Student: The target is a lipid/polyisoprenoid-binding YceI-like domain-containing protein from Mycobacteriaceae, and the site is a patch of loops, strands and helix. Our design is a 63-residue minibinder.

Target sequence: MASLSEFFSDPASAGTWTVLTDQSALTATSKSLWGVMPVKVRFTEFSGEGQVAAPQTVSGRLDIKTASLRTGIGKRDEHLRSADFFEAERFPDISVVVSGADAVDVDTVVLRAQVTVKGTTKPMELKTKVTPVGDGGMRLATKATINRQNFGVDGNMMGMITDNVTISGDLVFRRTG

Starting binder: LLDRVRAMSPEDKEKFKRWFLADHLGKDADEPVSYAAVEAMDKSPQNEGGVSYVEILNILYNQ

Predicted complex (target, then binder):
């Protein structure tokens, strides 16, 4: 693929694209201790599909298991799953529903998405770099800053945990149909 | 960071200590923590913020 314009016009691109979870990463980074200590949260269980059709029709869905979060410290993971933060027992899934895409550069799209966290849905535009990878796969890389208060993920310890969170997705998709 | 911890009331220091032990060190509040183990954590790659866990704990256990 020399460009996204060429990708969308190629009939071989049309179809269903499925995420390869074991080649992909979803992370969120916040800061603790009044901004001094980054805390990276990795979600290890997720699945997703997208549909591509000419001329530039893109839709899709990514479902993330909230309880799959890992930070490297088990007690912190349990705390993040609690009602203070994600309340994973009540809200087991985070979702990203994509309704469209706008190519803005040779290798960059903006995905129009609805993101649901802890039962709250917010629209997001996800600027995403698209790179071909081996065996006909495509790598989607995106990074954005959100405010966790907008989703009610508002747990804190004496104001030490910052509200802005950097989310990052590095997802490999393969056409499966 | 350290100045903020020093400024806490004794009650707030106790709440912070319990949370810090659990969420940053993975320890129960009554679990023994060796000085050598905490010093190793200060030098750990997982200490991405360059935080001195030794200095924080010294403040929290200050007599």
């Amino acid at each position: 693929m020399a460009s996204l314009s060429e990708f969308f016009s190629d009939p071989a691109s049309a179809g269903t694209w499925t995420v390869l979870t074991d080649q992909s990463a979803l992370t969120a980074t916040s800061k603790s201790l009044w901004g001094v200590m980054p805390v990276k949260v990795r979600f290890t269980e997720f699945s997703g599909e997208g549909q591509v059709a000419a001329p530039q029709t893109v839709s899709g869905r990514l479902d993330i298991k909230t309880a799959s979060l890992r930070t490297g410290i088990g007690k912190r993971d349990e705390h993040l799953r609690s009602a203070d933060f994600f309340e994973a027992e009540r809200f087991p899934d985070i979702s990203v529903v994509v309704s469209g895409a706008d190519a803005v550069d040779v290798d960059t799209v903006v995905l129009r998405a609805q993101v649901t966290v802890k039962g709250t849905t917010k629209p997001m535009e996800l600027k995403t770099k698209v790179t071909p990878v081996g065996d006909g796969g495509m790598r989607l890389a995106t990074k954005a800053t959100i405010n966790r208060q907008n989703f009610g993920v508002d747990g804190n310890m004496m104001g030490m945990i910052t509200d802005n969170v950097t989310i990052s997705g590095d997802l490999v998709f393969r056409r499966t149909g | 960071l350290l100045d903020r911890v020093r400024a806490m009331s004794p009650e707030d220091k106790e709440k912070f200590k319990r949370w810090f032990l659990a969420d940053h060190l993975g320890k129960d509040a009554d679990e023994p923590v060796s000085y050598a183990a905490v010093e190793a954590m200060d030098k750990s790659p997982q200490n991405e913020g360059g935080v001195s866990y030794v200095e924080i704990l010294n403040i929290l256990y200050n007599q």

How do they meet?

Tutor: Binder L1, F16, W19, F20 and V51 cover a greasy surface that includes target L33, W34, M37, M157, M158 and M160. Binder D23 and D28 face a polar stretch formed by target K75, R76 and H79. All structures and binding outcomes here are computed predictions, not measurements. Each step is compared with the parent, the best design so far.

Student: What does the swap F16L do?

Tutor: It is predicted to weaken binding. F16, in the binder's second helix, rests against target L33, M158 and M160. Leucine keeps the methionines but loses L33, and binder H24 loses its hydrogen bond to target S32. The smaller side chain probably cannot span this patch.

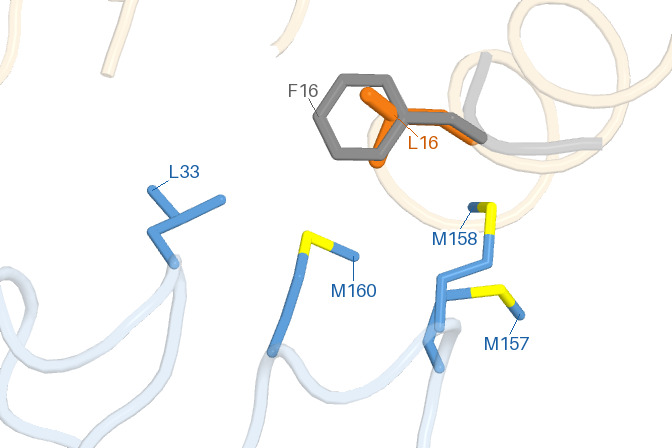
F16L beside target L33, M158 and M160, with the old side chain gray, the new one orange and target residues blue. Each close-up shows one of several predicted models, with close polar atoms joined by dashes; a bond that most other predictions lack is treated as absent in the text.

Student: And H24Y/D28E/E48D?

Tutor: The calculation disfavors it. Tyrosine preserves the hydrogen bond to target S32, and E28 preserves the salt bridge to target K75. The shorter D48, in a loop, now only grazes target P38. That loss may matter, but the swaps cannot be judged separately.

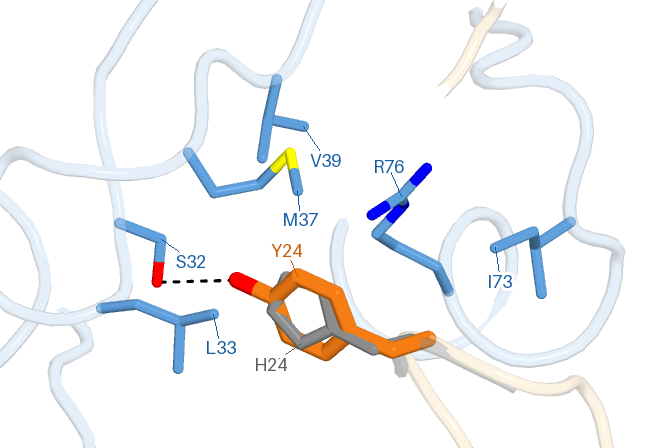
H24Y among target S32, L33, M37 and R76.

Student: What about D23E alone?

Tutor: Predicted binding is essentially unchanged, and the parent stays. Either acid, on the second helix, hydrogen-bonds to target H79 and, through its backbone, to target R76. The extra methylene seems to fit without adding anything.

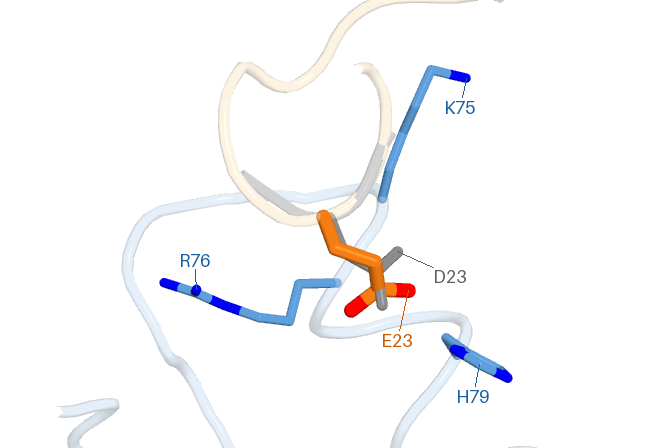
D23E with target K75, R76 and H79.

Student: How does F16I/W19F/K27D fare?

Tutor: It is predicted to destabilize the complex greatly. The variant cannot be placed reliably, so its contacts are unknown. In the parent, F16 and W19 cover target L33 and nearby methionines, and shrinking both plausibly leaves that surface poorly filled. Binder K27 only skims target K75.

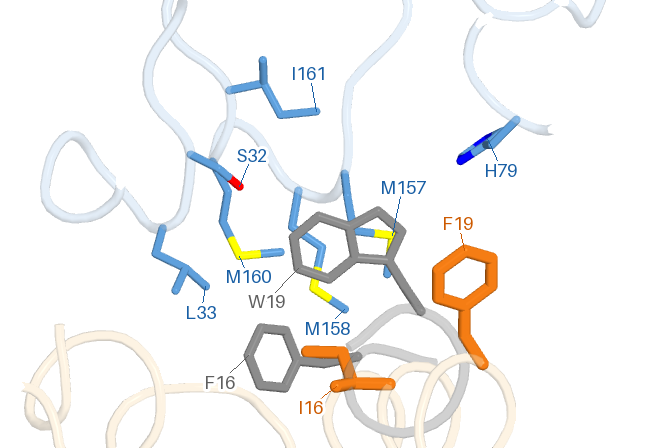
W19F and F16I laid onto the parent's pose, near target L33, M157, M158 and M160.

Student: What happens with F20D?

Tutor: Binding is predicted to weaken sharply, again without a trustworthy arrangement. F20, on the second helix, lies against target L33. Aspartate would put a charge beside hydrocarbon, where shedding water is likely to be costly.

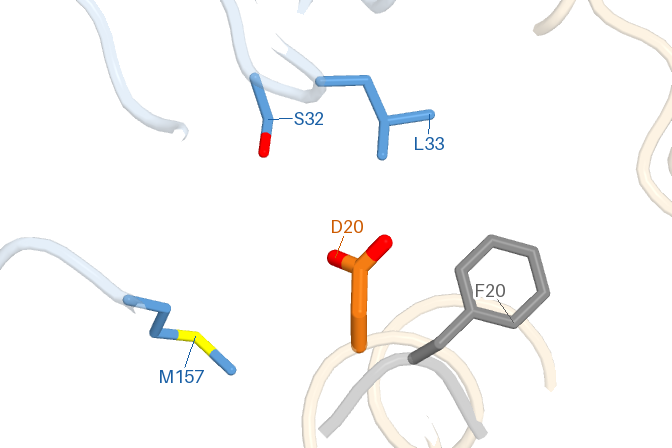
F20D near target S32, L33 and M157.

Student: And K15R/L25F/N47Q?

Tutor: This step is disfavored by the calculation. The original residues sit at the fringe, K15 near target M157 and M158, L25 near target I73, and N47 near target M37. The variant's placement is uncertain, and such faint contacts do not explain the result.

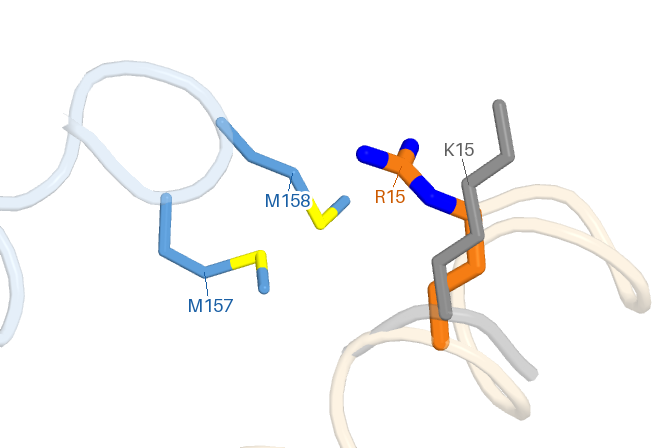
K15R beside target M157 and M158.

Student: What comes of F16Y/F20Y/D23S?

Tutor: A large weakening is predicted, with no dependable bound structure. The tyrosines would bring hydroxyls to the nonpolar surface around target L33, while serine may lose the bond from binder D23 to target H79. Any of these could contribute.

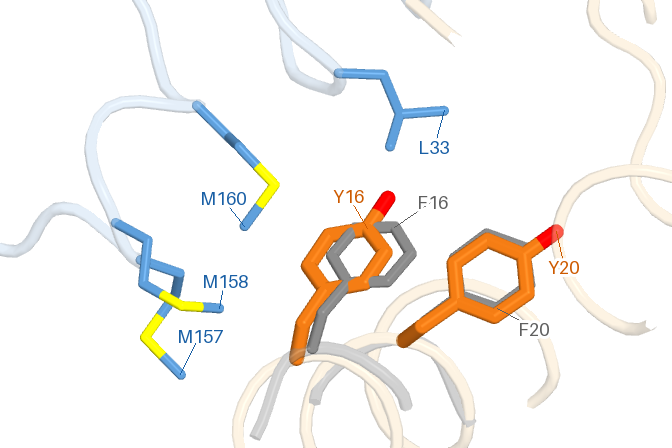
F16Y and F20Y with target L33, M157, M158 and M160.

Student: What does A22R do?

Tutor: It is predicted to strengthen binding, and this design becomes the parent. Alanine, on the second helix, touches only target K75. Arginine also reaches target H79 and hydrogen-bonds to it, so length and hydrogen bonding apparently outweigh the nearby positive charge. Binder W19 also trades target L33 for H79 and I161, and binder F16 gains target W34.

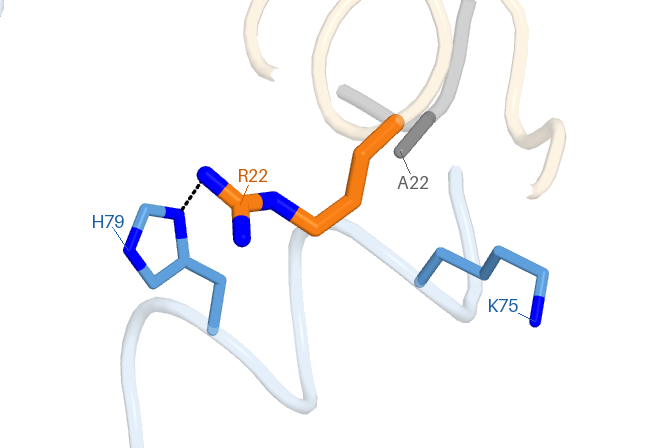
A22R with target K75 and H79.

Student: On that parent, how about L1D/E48D?

Tutor: The calculation strongly disfavors it and finds no convincing placement. L1, at the binder's tip, lies against target L33 and W34, probably poor company for a carboxylate. But E48D may also loosen the contact with target P38, so the blame cannot be assigned.

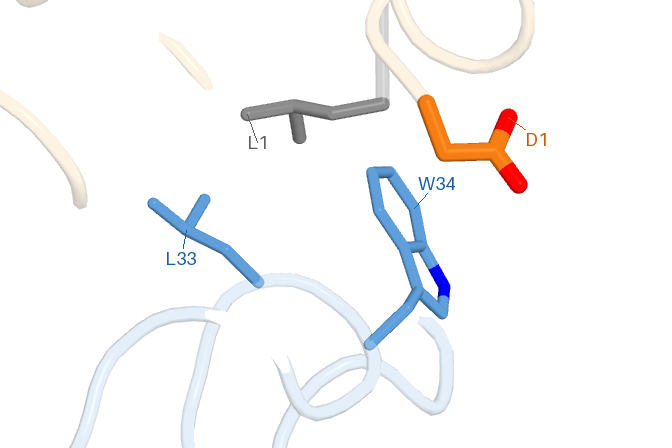
L1D next to target L33 and W34.

Student: And V51W?

Tutor: That swap is predicted to destabilize the complex severely. The loop valine meets target L33 and M37, and tryptophan adds V36. However, binder F16 loses target W34 and M158, and binder W19 loses target H79. The bulky ring may gain its local contact by displacing the second helix.

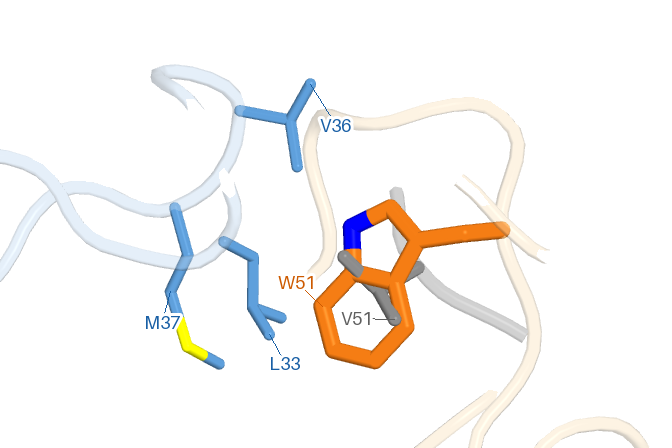
V51W against target L33, V36 and M37.

Student: What about R4M?

Tutor: Weaker binding is predicted. Both side chains reach target W34 from the first helix, but methionine cannot offer the attraction between a cation and an aromatic ring, which may be the difference. Binder F16 also loses target W34.

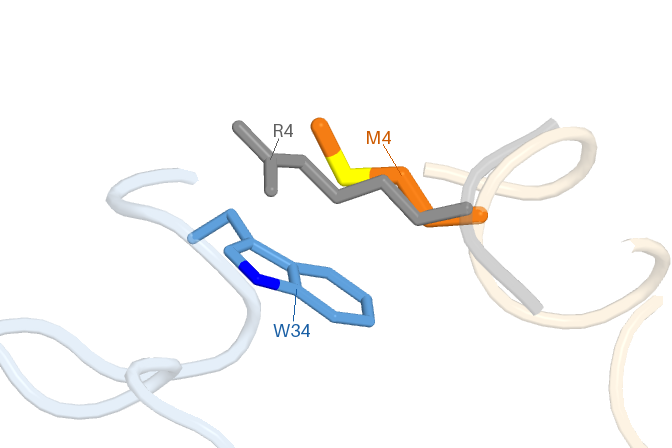
R4M beside target W34.

Student: How does L1I/V51Q turn out?

Tutor: It is heavily disfavored by the calculation. Isoleucine retains target L33 and W34 and adds V36. Glutamine, though, touches only target V36, giving up valine's hold on L33 and M37. A polar amide probably suits that greasy spot poorly.

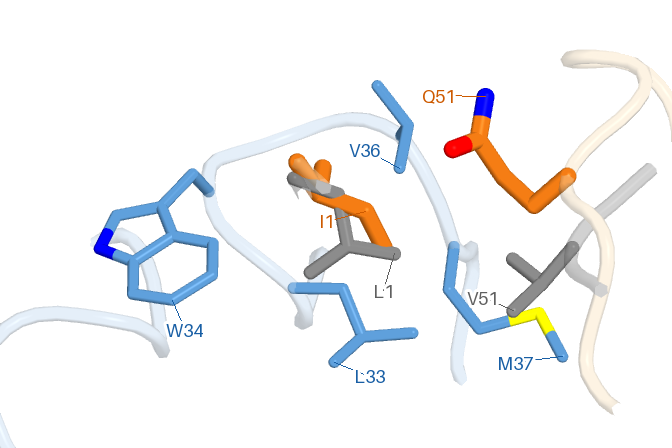
L1I and V51Q with target L33, W34, V36 and M37.

Student: And L1I/K27R?

Tutor: This pair is predicted to weaken binding. Here isoleucine exchanges target L33 for V36 while keeping W34, and R27 hardly reaches target K75, just like the lysine. The drop is smaller than with L1I/V51Q, which suggests that glutamine adds a cost there.

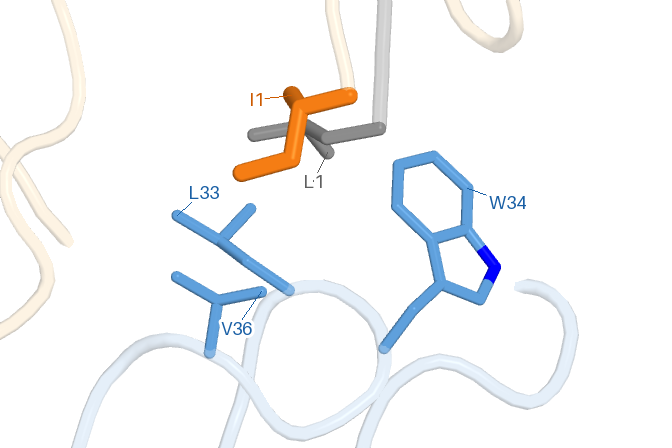
L1I near target L33, W34 and V36.

Student: What does D12E/W19Y/D23W do?

Tutor: It is predicted to stabilize the complex, and all three swaps in the second helix pass into the new parent. W23 keeps the backbone hydrogen bond to target R76 and a hydrogen bond to H79, while its ring reaches target V39, L80, F85, M157 and I161. The smaller Y19 gives up target F85 and I161, among others, and sits by M157 and M158. Binder E12 stays on target M158, joined by binder K15.

Tryptophan at 23 seems to fill a hydrophobic recess that neither acid fills, perhaps using room freed at 19. Still, no variant isolates its contribution.

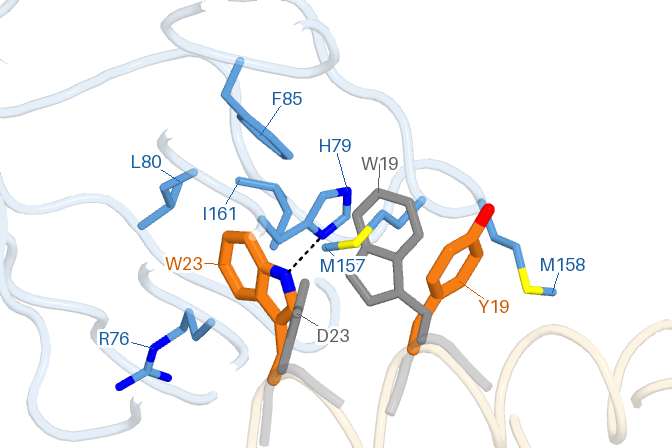
D23W and W19Y among target R76, H79, L80, F85, M157 and I161.

Student: From there, what about Y19F/W23Y/H24F?

Tutor: Binding is predicted to weaken greatly. Y23 holds only target R76, losing the recess and the bond to H79. F24 remains against target L33 and M37 but cannot hydrogen-bond to S32, and F19 trades target M158 for M160. Binder R22 also lets go of target K75 and H79. Evidently, aromatic character alone may not replace ring size and polar atoms.

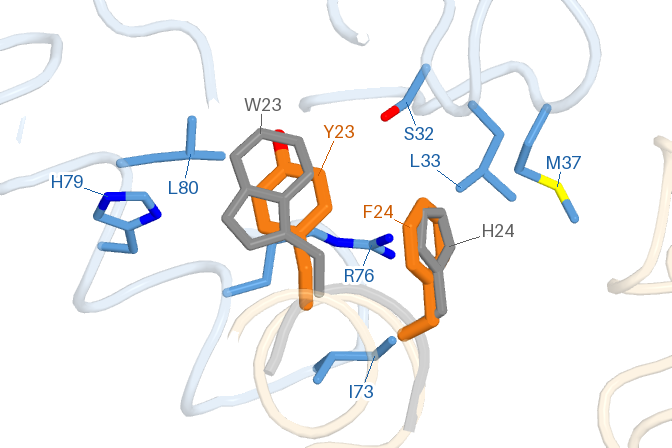
W23Y and H24F with target S32, L33, M37, R76, H79 and L80.

Student: And Y19K/H24V/E48M?

Tutor: The calculation disfavors it by a wide margin. Lysine keeps tyrosine's neighbors, but puts a charge by the target's methionines. Valine loses the bond to target S32, and M48 has no lasting contact in place of target P38. Binder F20 and V51 also slip off target L33, so the damage is probably shared.

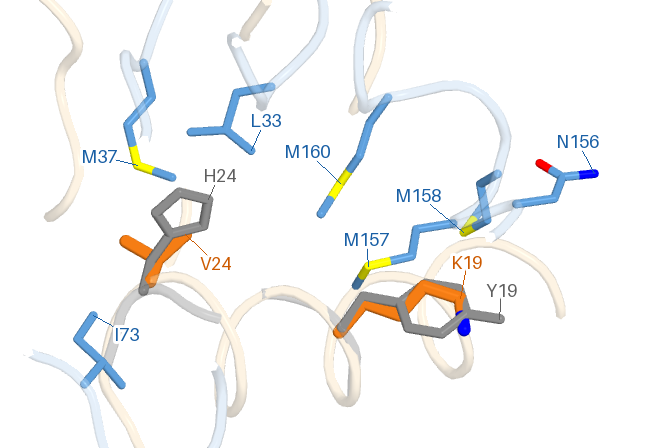
H24V and Y19K near target L33, M37, M157 and M158.

Student: What happens with G26D/D42E?

Tutor: This step is favored by the calculation, and both swaps are kept. The loop glycine only brushes target I73 and K75, whereas aspartate settles against both and hydrogen-bonds to the K75 backbone. An acid plausibly suits this positively charged stretch. Binder Q46 also gains hydrogen bonds to target R76 and the T71 backbone, although binder Y19 loses target M158. Position 42, in the third helix, has no persistent target contact either way, so D26 is the likelier contributor, though it is not tested alone.

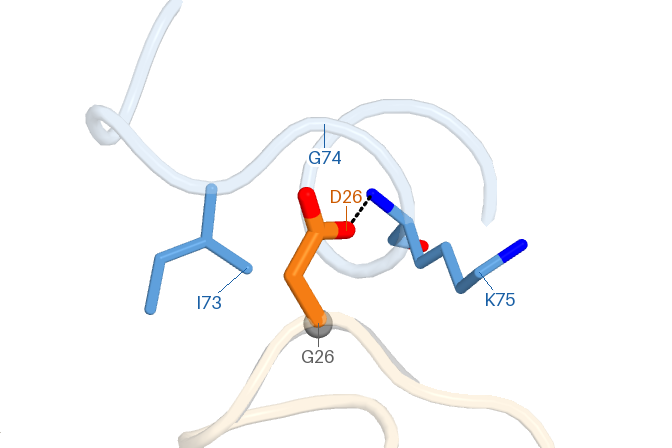
G26D beside target I73, G74 and K75.

Student: Which design is best overall?

Tutor: The one carrying D12E/W19Y/A22R/D23W/G26D/D42E. It is predicted to bind far more strongly than the start, and its interface is modelled with confidence.

Final binder: LLDRVRAMSPEEKEKFKRYFLRWHLDKDADEPVSYAAVEAMEKSPQNEGGVSYVEILNILYNQ

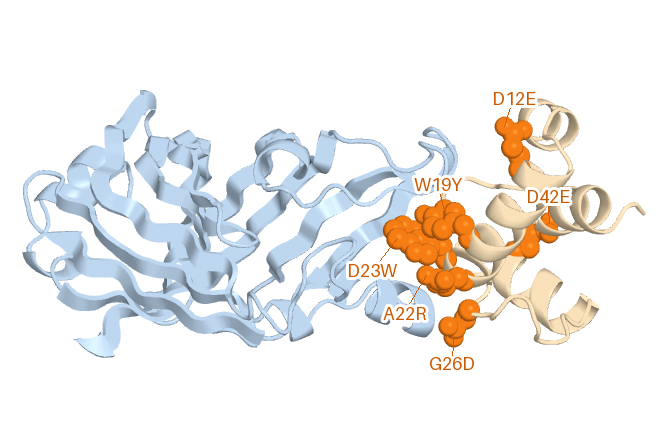
The final complex, with the target pale blue, the binder pale orange and side chains that differ from the start as orange spheres.

Student: So what does this target want from a binder?

Tutor: The predictions favor well-fitted nonpolar side chains over target L33, W34 and the methionines: leucine at binder position 1, phenylalanine at 16 and 20, and a compact valine at 51. Arginine is preferred to methionine at binder position 4, beside target W34.

Around the target's helix, they favor reach combined with hydrogen bonding. Binder R22 lies along target K75 and H79, although its hydrogen bond is absent from the final model. Binder W23, accompanied by Y19, extends to target L80, F85 and I161, and the binder's acids D26 and D28 meet target K75. The favored design also keeps binder H24 bonded to target S32 and binder E48 against target P38.

The predictions argue against shrinking binder F16, putting an acid at 20 or forcing bulk into 51. With less certainty, since those swaps come in groups, they also discourage polar residues at 1 and 51, a smaller ring at 23, and a side chain at 24 that cannot hydrogen-bond.